The target is a DUF721 domain-containing protein.

Target sequence: MPLKNNCFNINSYNQASEIISICKKNNKVPILFIKYFLINGFGIHWLQELQRLLLTRFTSKNYKIYVDSKKNYGLFIDLVENQVSYIKVNANNETLKRLKQIAKLNKVLINPKFSIVDLSKTKNLQLKIEKNIK

Starting minibinder: MKGVEILLINLIMNSGDLAVVGFKVRLKSGKELFALIRKEGDEYKIIHVKPNTEEAKRAAEAVKKELIEEMEALQ

Folding the sequences together gives this model.
Amino acid sequence: MPLKNNCFNINSYNQASEIISICKKNNKVPILFIKYFLINGFGIHWLQELQRLLLTRFTSKNYKIYVDSKKNYGLFIDLVENQVSYIKVNANNETLKRLKQIAKLNKVLINPKFSIVDLSKTKNLQLKIEKNIK
Amino acid sequence: MKGVEILLINLIMNSGDLAVVGFKVRLKSGKELFALIRKEGDEYKIIHVKPNTEEAKRAAEAVKKELIEEMEALQ
């Protein structure tokens, strides 16, 4: 049974802002997914600047952040400290247990089972987003 | 830009004004770097470079300078 969610991959502020605007008009809260290569390359600073600017137009209740940290546990800790809601992490069972304890203390859920929508090749972005948020 | 291949540009805009510029480049040496630039007043400051080495920092400053000059030349 597929898990109902409003999860979209973003690569830029413009994508994030547009998704939030469309979802807000439909009384939905999107989950903004950030791929590992982006956050690992540009660093936690990119996420901090993204959120700072989103908060000039929206509130923290209008969106949630989901990031893939792979096996970078230093990045995992940085993300936990930076207001993310979800983190995907690759770890063995022993490490995962410890990471779950840290995440729980900071109200972060790890390894959620979301279907992630990639909008990079969509000609009608508004229609595609509306279909996925139902 | 001379001897530098831009692989990725990522912009964060604030009300139509450029706020943050991220770029990934490949140097002539074949080495790659990421840099993040934030606009602070009338200047652009590098706030992140990966790898965090003096070589990468110098290269990122050179790329930043050329990028800003190019943008101003288009004005």

Every structure here, and every gain, loss or tie, was computed rather than measured.

The first variant was M13Y/I47L. Binder M13, on strand 1, only grazed target Y13 and L53, and I47, on strand 4, only grazed target H45 and E49. The pair was flagged for a large predicted affinity gain and became the running best. The new tyrosine rested against target Y13 and L53, and L47 against E49. Binder N10 picked up target L38, I12 traded packing on target Y13 for a backbone hydrogen bond, and I12 and N14 lost their packing on L53. Fuller surface coverage may have helped, though neither edit was isolated.

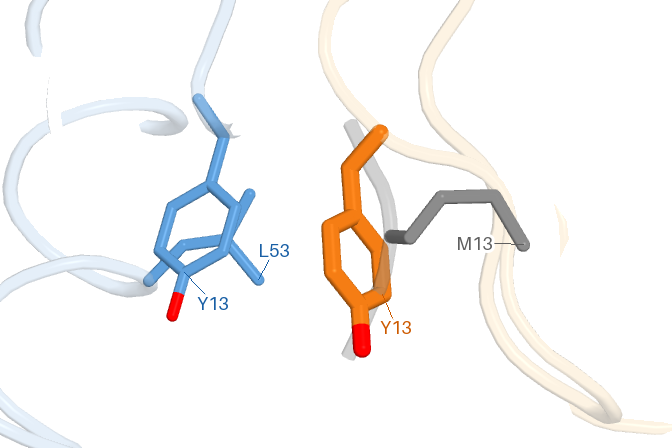
M13Y beside target Y13 and L53, with the old side chain gray, the new one orange and target residues blue. Only one of the repeated predictions is pictured each time, with dashes for its possible hydrogen bonds; the text counts only contacts that most of the models share.

L47F replaced the leucine lying against target E49. With this edit, the target was predicted to find the binder a far looser partner. No reliable complex emerged, perhaps because the rigid ring needed more room than the site offered.

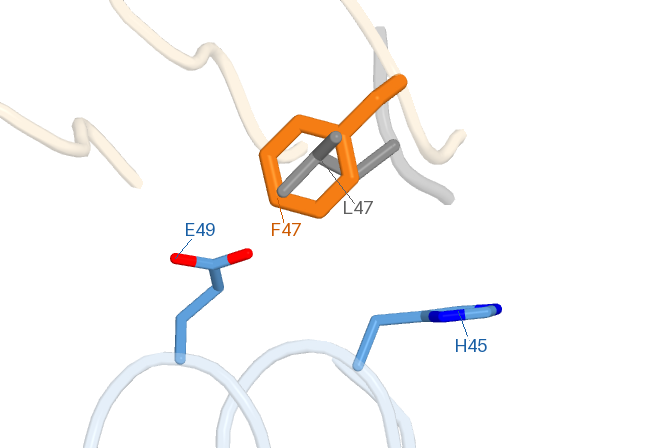
L47F beside target H45 and E49.

K24R/L36P changed a strand 2 lysine that brushed target F37 and F42, and a strand 3 leucine seated on H45 and W46. Going by the predictions, it severely compromised binding. Proline lacks a backbone NH and tends to disrupt strands, making it the likelier cause, though the edits were not separated.

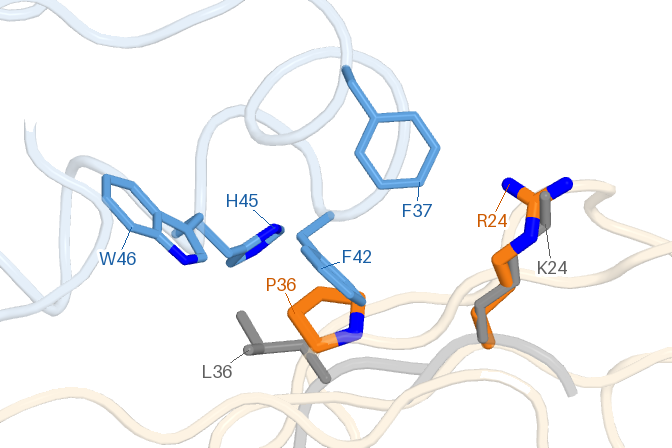
K24R/L36P laid onto the earlier pose, with target F37, F42, H45 and W46.

N10I/I12S edited strand 1. Binder N10 hydrogen-bonded to target W46 and the N11 backbone and touched L38 and F42, while I12 lay on W46 and paired with the target Y13 backbone. The edits made predicted binding much weaker. Isoleucine cannot make asparagine's side-chain hydrogen bonds, and serine offers little hydrophobic surface, so either could have been responsible.

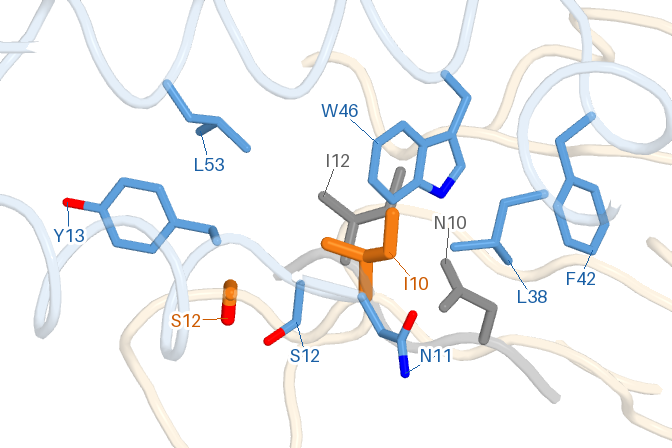
N10I/I12S laid onto the earlier pose, with target N11, Y13, L38, F42 and W46.

H48A removed a strand 4 ring that hydrogen-bonded to the target G41 backbone and touched F42, G43 and H45. In silico, affinity fell far below the running best, with no dependable placement. A methyl group presumably could not fill the ring's space.

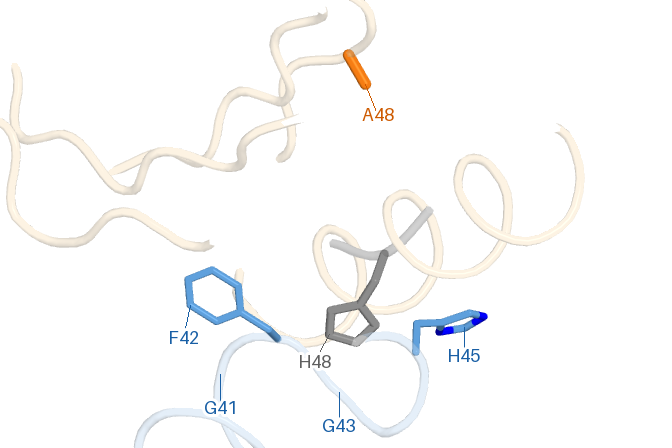
H48A laid onto the earlier pose, with target G41, F42, G43 and H45.

I12Y/F34N changed the isoleucine on target W46 and the strand 3 phenylalanine covering F37, G41 and F42. It was flagged for a large predicted loss. Tyrosine may have crowded its site, or asparagine may have been too short for its patch.

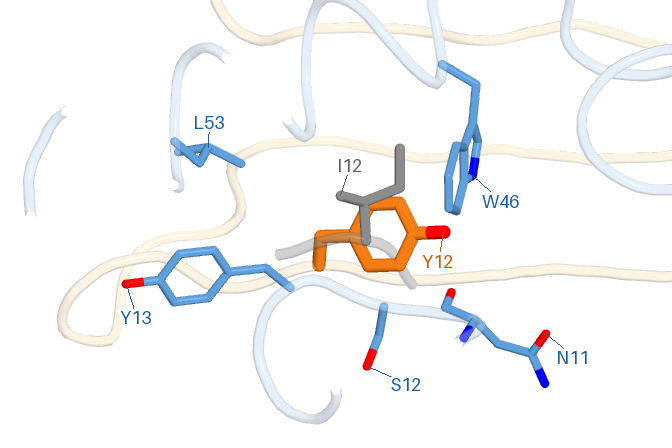
I12Y laid onto the earlier pose, with target S12, Y13, W46 and L53.

R38N replaced a strand 3 arginine that formed a salt bridge with target E49, near the like-charged R52. Given this edit, the binder was expected to be a much looser partner. The short, neutral amide gave up the salt bridge, which probably outweighed any relief from repulsion.

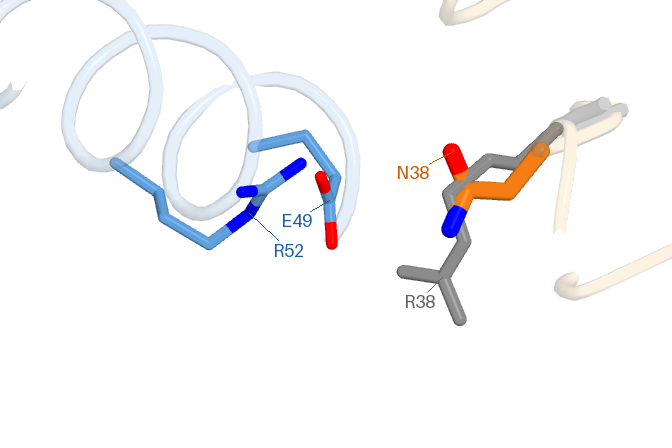
R38N beside target E49 and R52.

L11V/F34Q changed a strand 1 leucine that skimmed target N11 and S12, and the phenylalanine on F37, G41 and F42. As modelled, it appeared to boost binding, and both edits were carried forward. V11 stayed peripheral, while Q34 kept target G41 and F42. Packing on F42 passed from binder N10 to L36, and H48 lost its hydrogen bond to G41. These contacts did not clearly explain the gain.

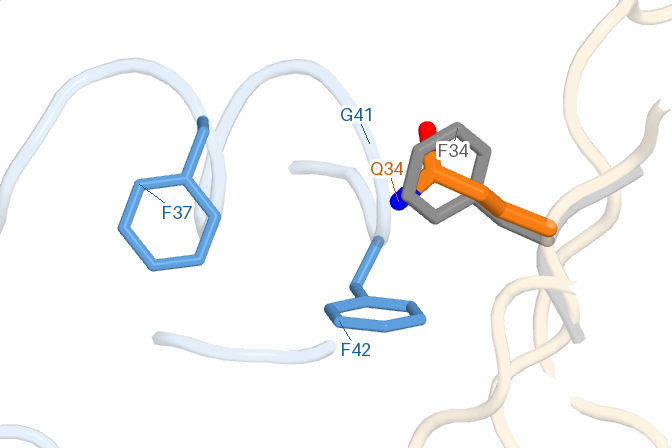
F34Q beside target F37, G41 and F42.

L36I/H48F altered the leucine on target F42, H45 and W46 and the histidine on F42 and G43. It made computed binding far weaker. Both replacements were hydrophobic, so shape or the loss of histidine's polarity may have mattered.

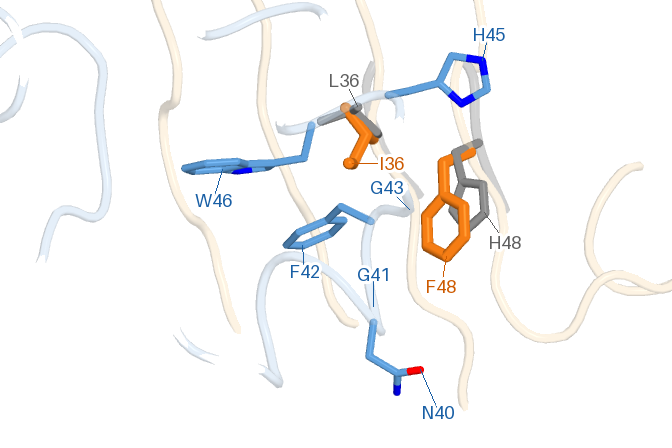
L36I/H48F laid onto the earlier pose, with target F42, G43, H45 and W46.

L47I restored the starting residue where leucine now touched target H45 and E49. In silico, affinity declined steeply relative to the running best, and the binder found no convincing position. Branching nearer the backbone may have fitted poorly in this particular sequence.

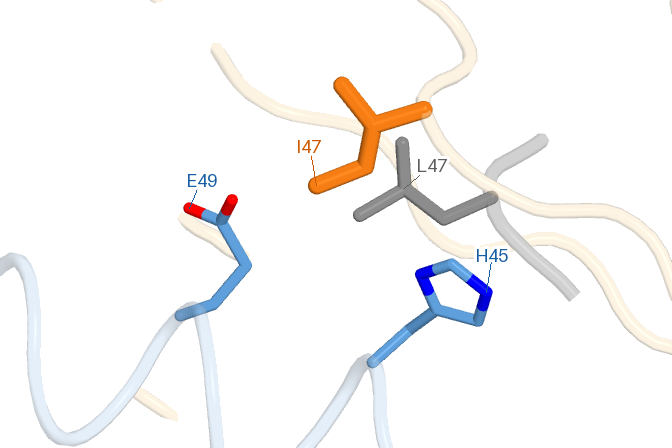
L47I beside target H45 and E49.

I12H/H48A changed the isoleucine against target W46 and L50 and the histidine against F42 and G43. The flag was a large predicted loss. H48A had already fared badly alone, so this said little about histidine at 12.

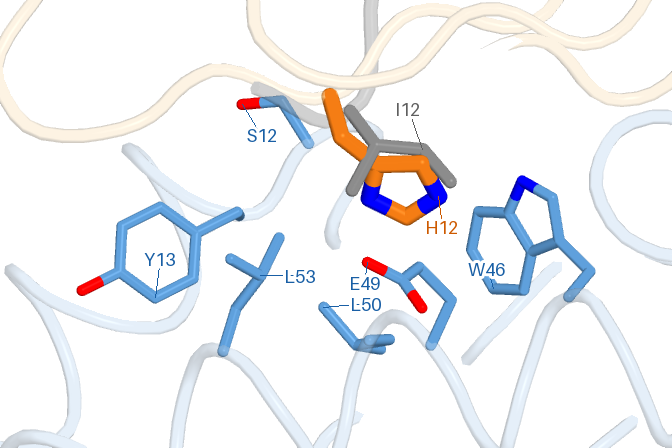
I12H beside target Y13, W46 and L50.

I12L edited only that isoleucine, which also paired with the target Y13 backbone. With leucine engineered in, the target was predicted to find the binder a tighter partner, and this became the running best. L12 kept the backbone bond and both W46 and L50, and added packing on target S12, Y13 and E49. Moving the branch outward probably let the same volume fit more snugly.

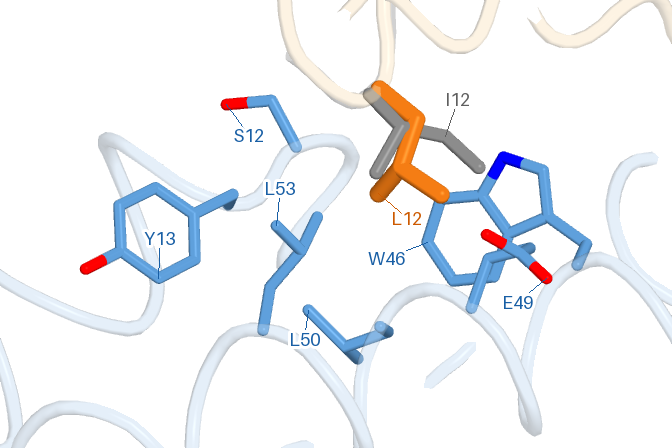
I12L beside target S12, Y13, W46, E49 and L50.

L36F enlarged the leucine on target F42, H45 and W46. By the predictions, it badly compromised binding. With no trustworthy complex to inspect, crowding among those three target rings was a plausible explanation.

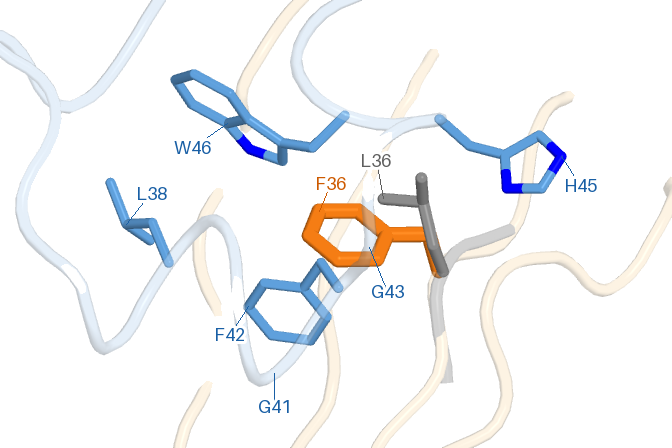
L36F laid onto the earlier pose, with target F42, H45 and W46.

A35I changed a strand 3 alanine that scarcely reached target F42. It left predicted binding about the same and was not kept. Isoleucine made equally little contact, probably because it pointed away from the face used by binder positions 34 and 36.

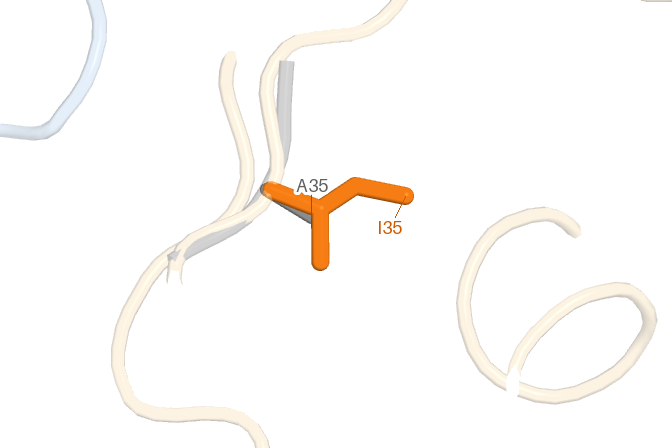
A35I, with no target residue close enough to draw.

L18Q replaced a strand 2 leucine in glancing contact with target L53. In silico, affinity was on par with the running best, which stayed unchanged. Glutamine merely brushed target R52, suggesting a tolerant rim position.

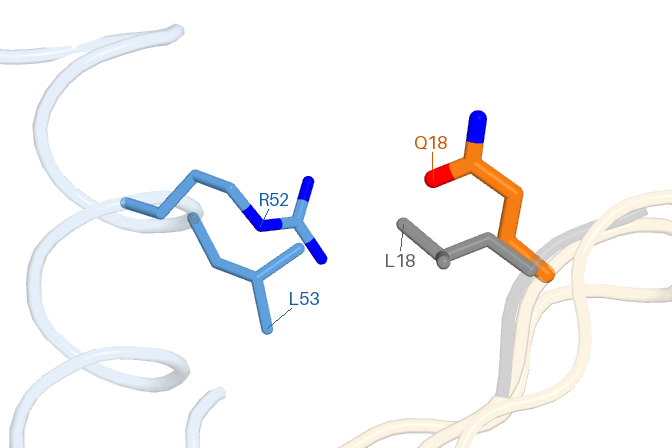
L18Q beside target R52 and L53.

K50G removed a strand 4 side chain lying along target N40 and G41. It was flagged as roughly neutral for predicted affinity and was set aside. Glycine hardly touched G41, so the lysine's contacts apparently contributed little.

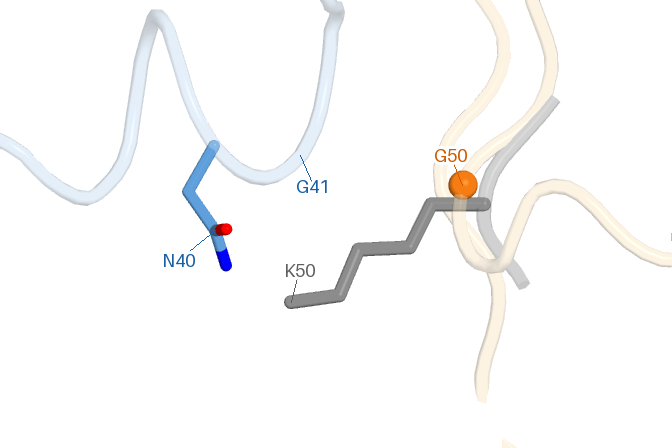
K50G beside target N40 and G41.

Q34F/L47I restored two starting residues, where Q34 touched target F37, G41 and F42, and L47 touched H45 and E49. With both in place, the binder was predicted to be an essentially unchanged partner, and the running best stood. F34 covered the same patch, and I47 kept only E49. Binder H48 and K50 regained hydrogen bonds to target G41 and N40 respectively, while L36 lost F42 and K50 lost G41. Since L47I alone had been so costly, either F34 or the now present L12 may have cushioned it.

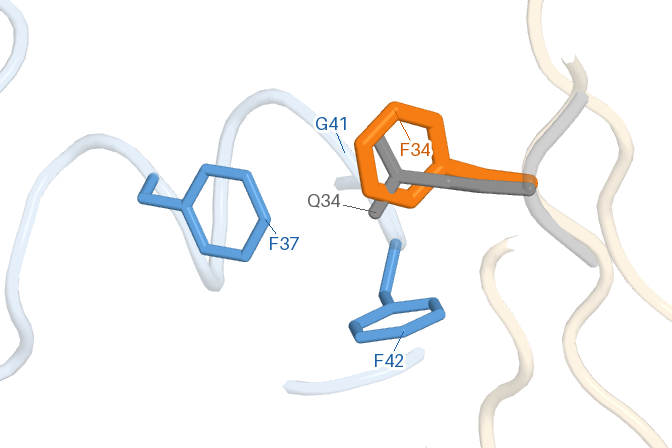
Q34F beside target F37, G41 and F42.

The best design overall carried L11V/I12L/M13Y/F34Q/I47L and ranked far above the start, with a confidently predicted interface.

Final sequence: MKGVEILLINVLYNSGDLAVVGFKVRLKSGKELQALIRKEGDEYKILHVKPNTEEAKRAAEAVKKELIEEMEALQ

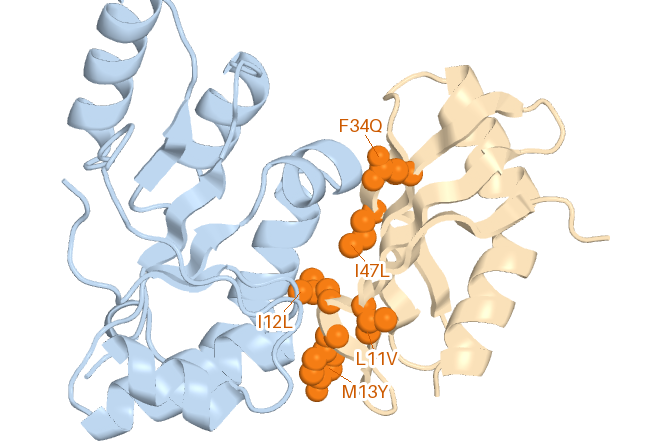
The final complex, with the target pale blue, the binder pale orange and side chains that differ from the start as orange spheres.

For this target, the predictions favor a sheet with closely fitted, medium-sized side chains over target F42, H45, W46 and E49. That means leucine at binder positions 12, 36 and 47, although isoleucine at 47 was tolerated in one combination. They also favor histidine at 48 against target F42 and G43, and arginine at 38 to pair with target E49.

Support for the other choices comes only from paired edits: asparagine at 10 for hydrogen bonds to target N11 and W46, tyrosine at 13 against target Y13 and L53, and glutamine or phenylalanine at 34 over target F37, G41 and F42. Binder positions 18, 35 and 50 each tolerated the one edit tried. The predictions argue against phenylalanine at 36 or 47, trimming H48, giving up the R38 salt bridge and, probably, proline within strand 3.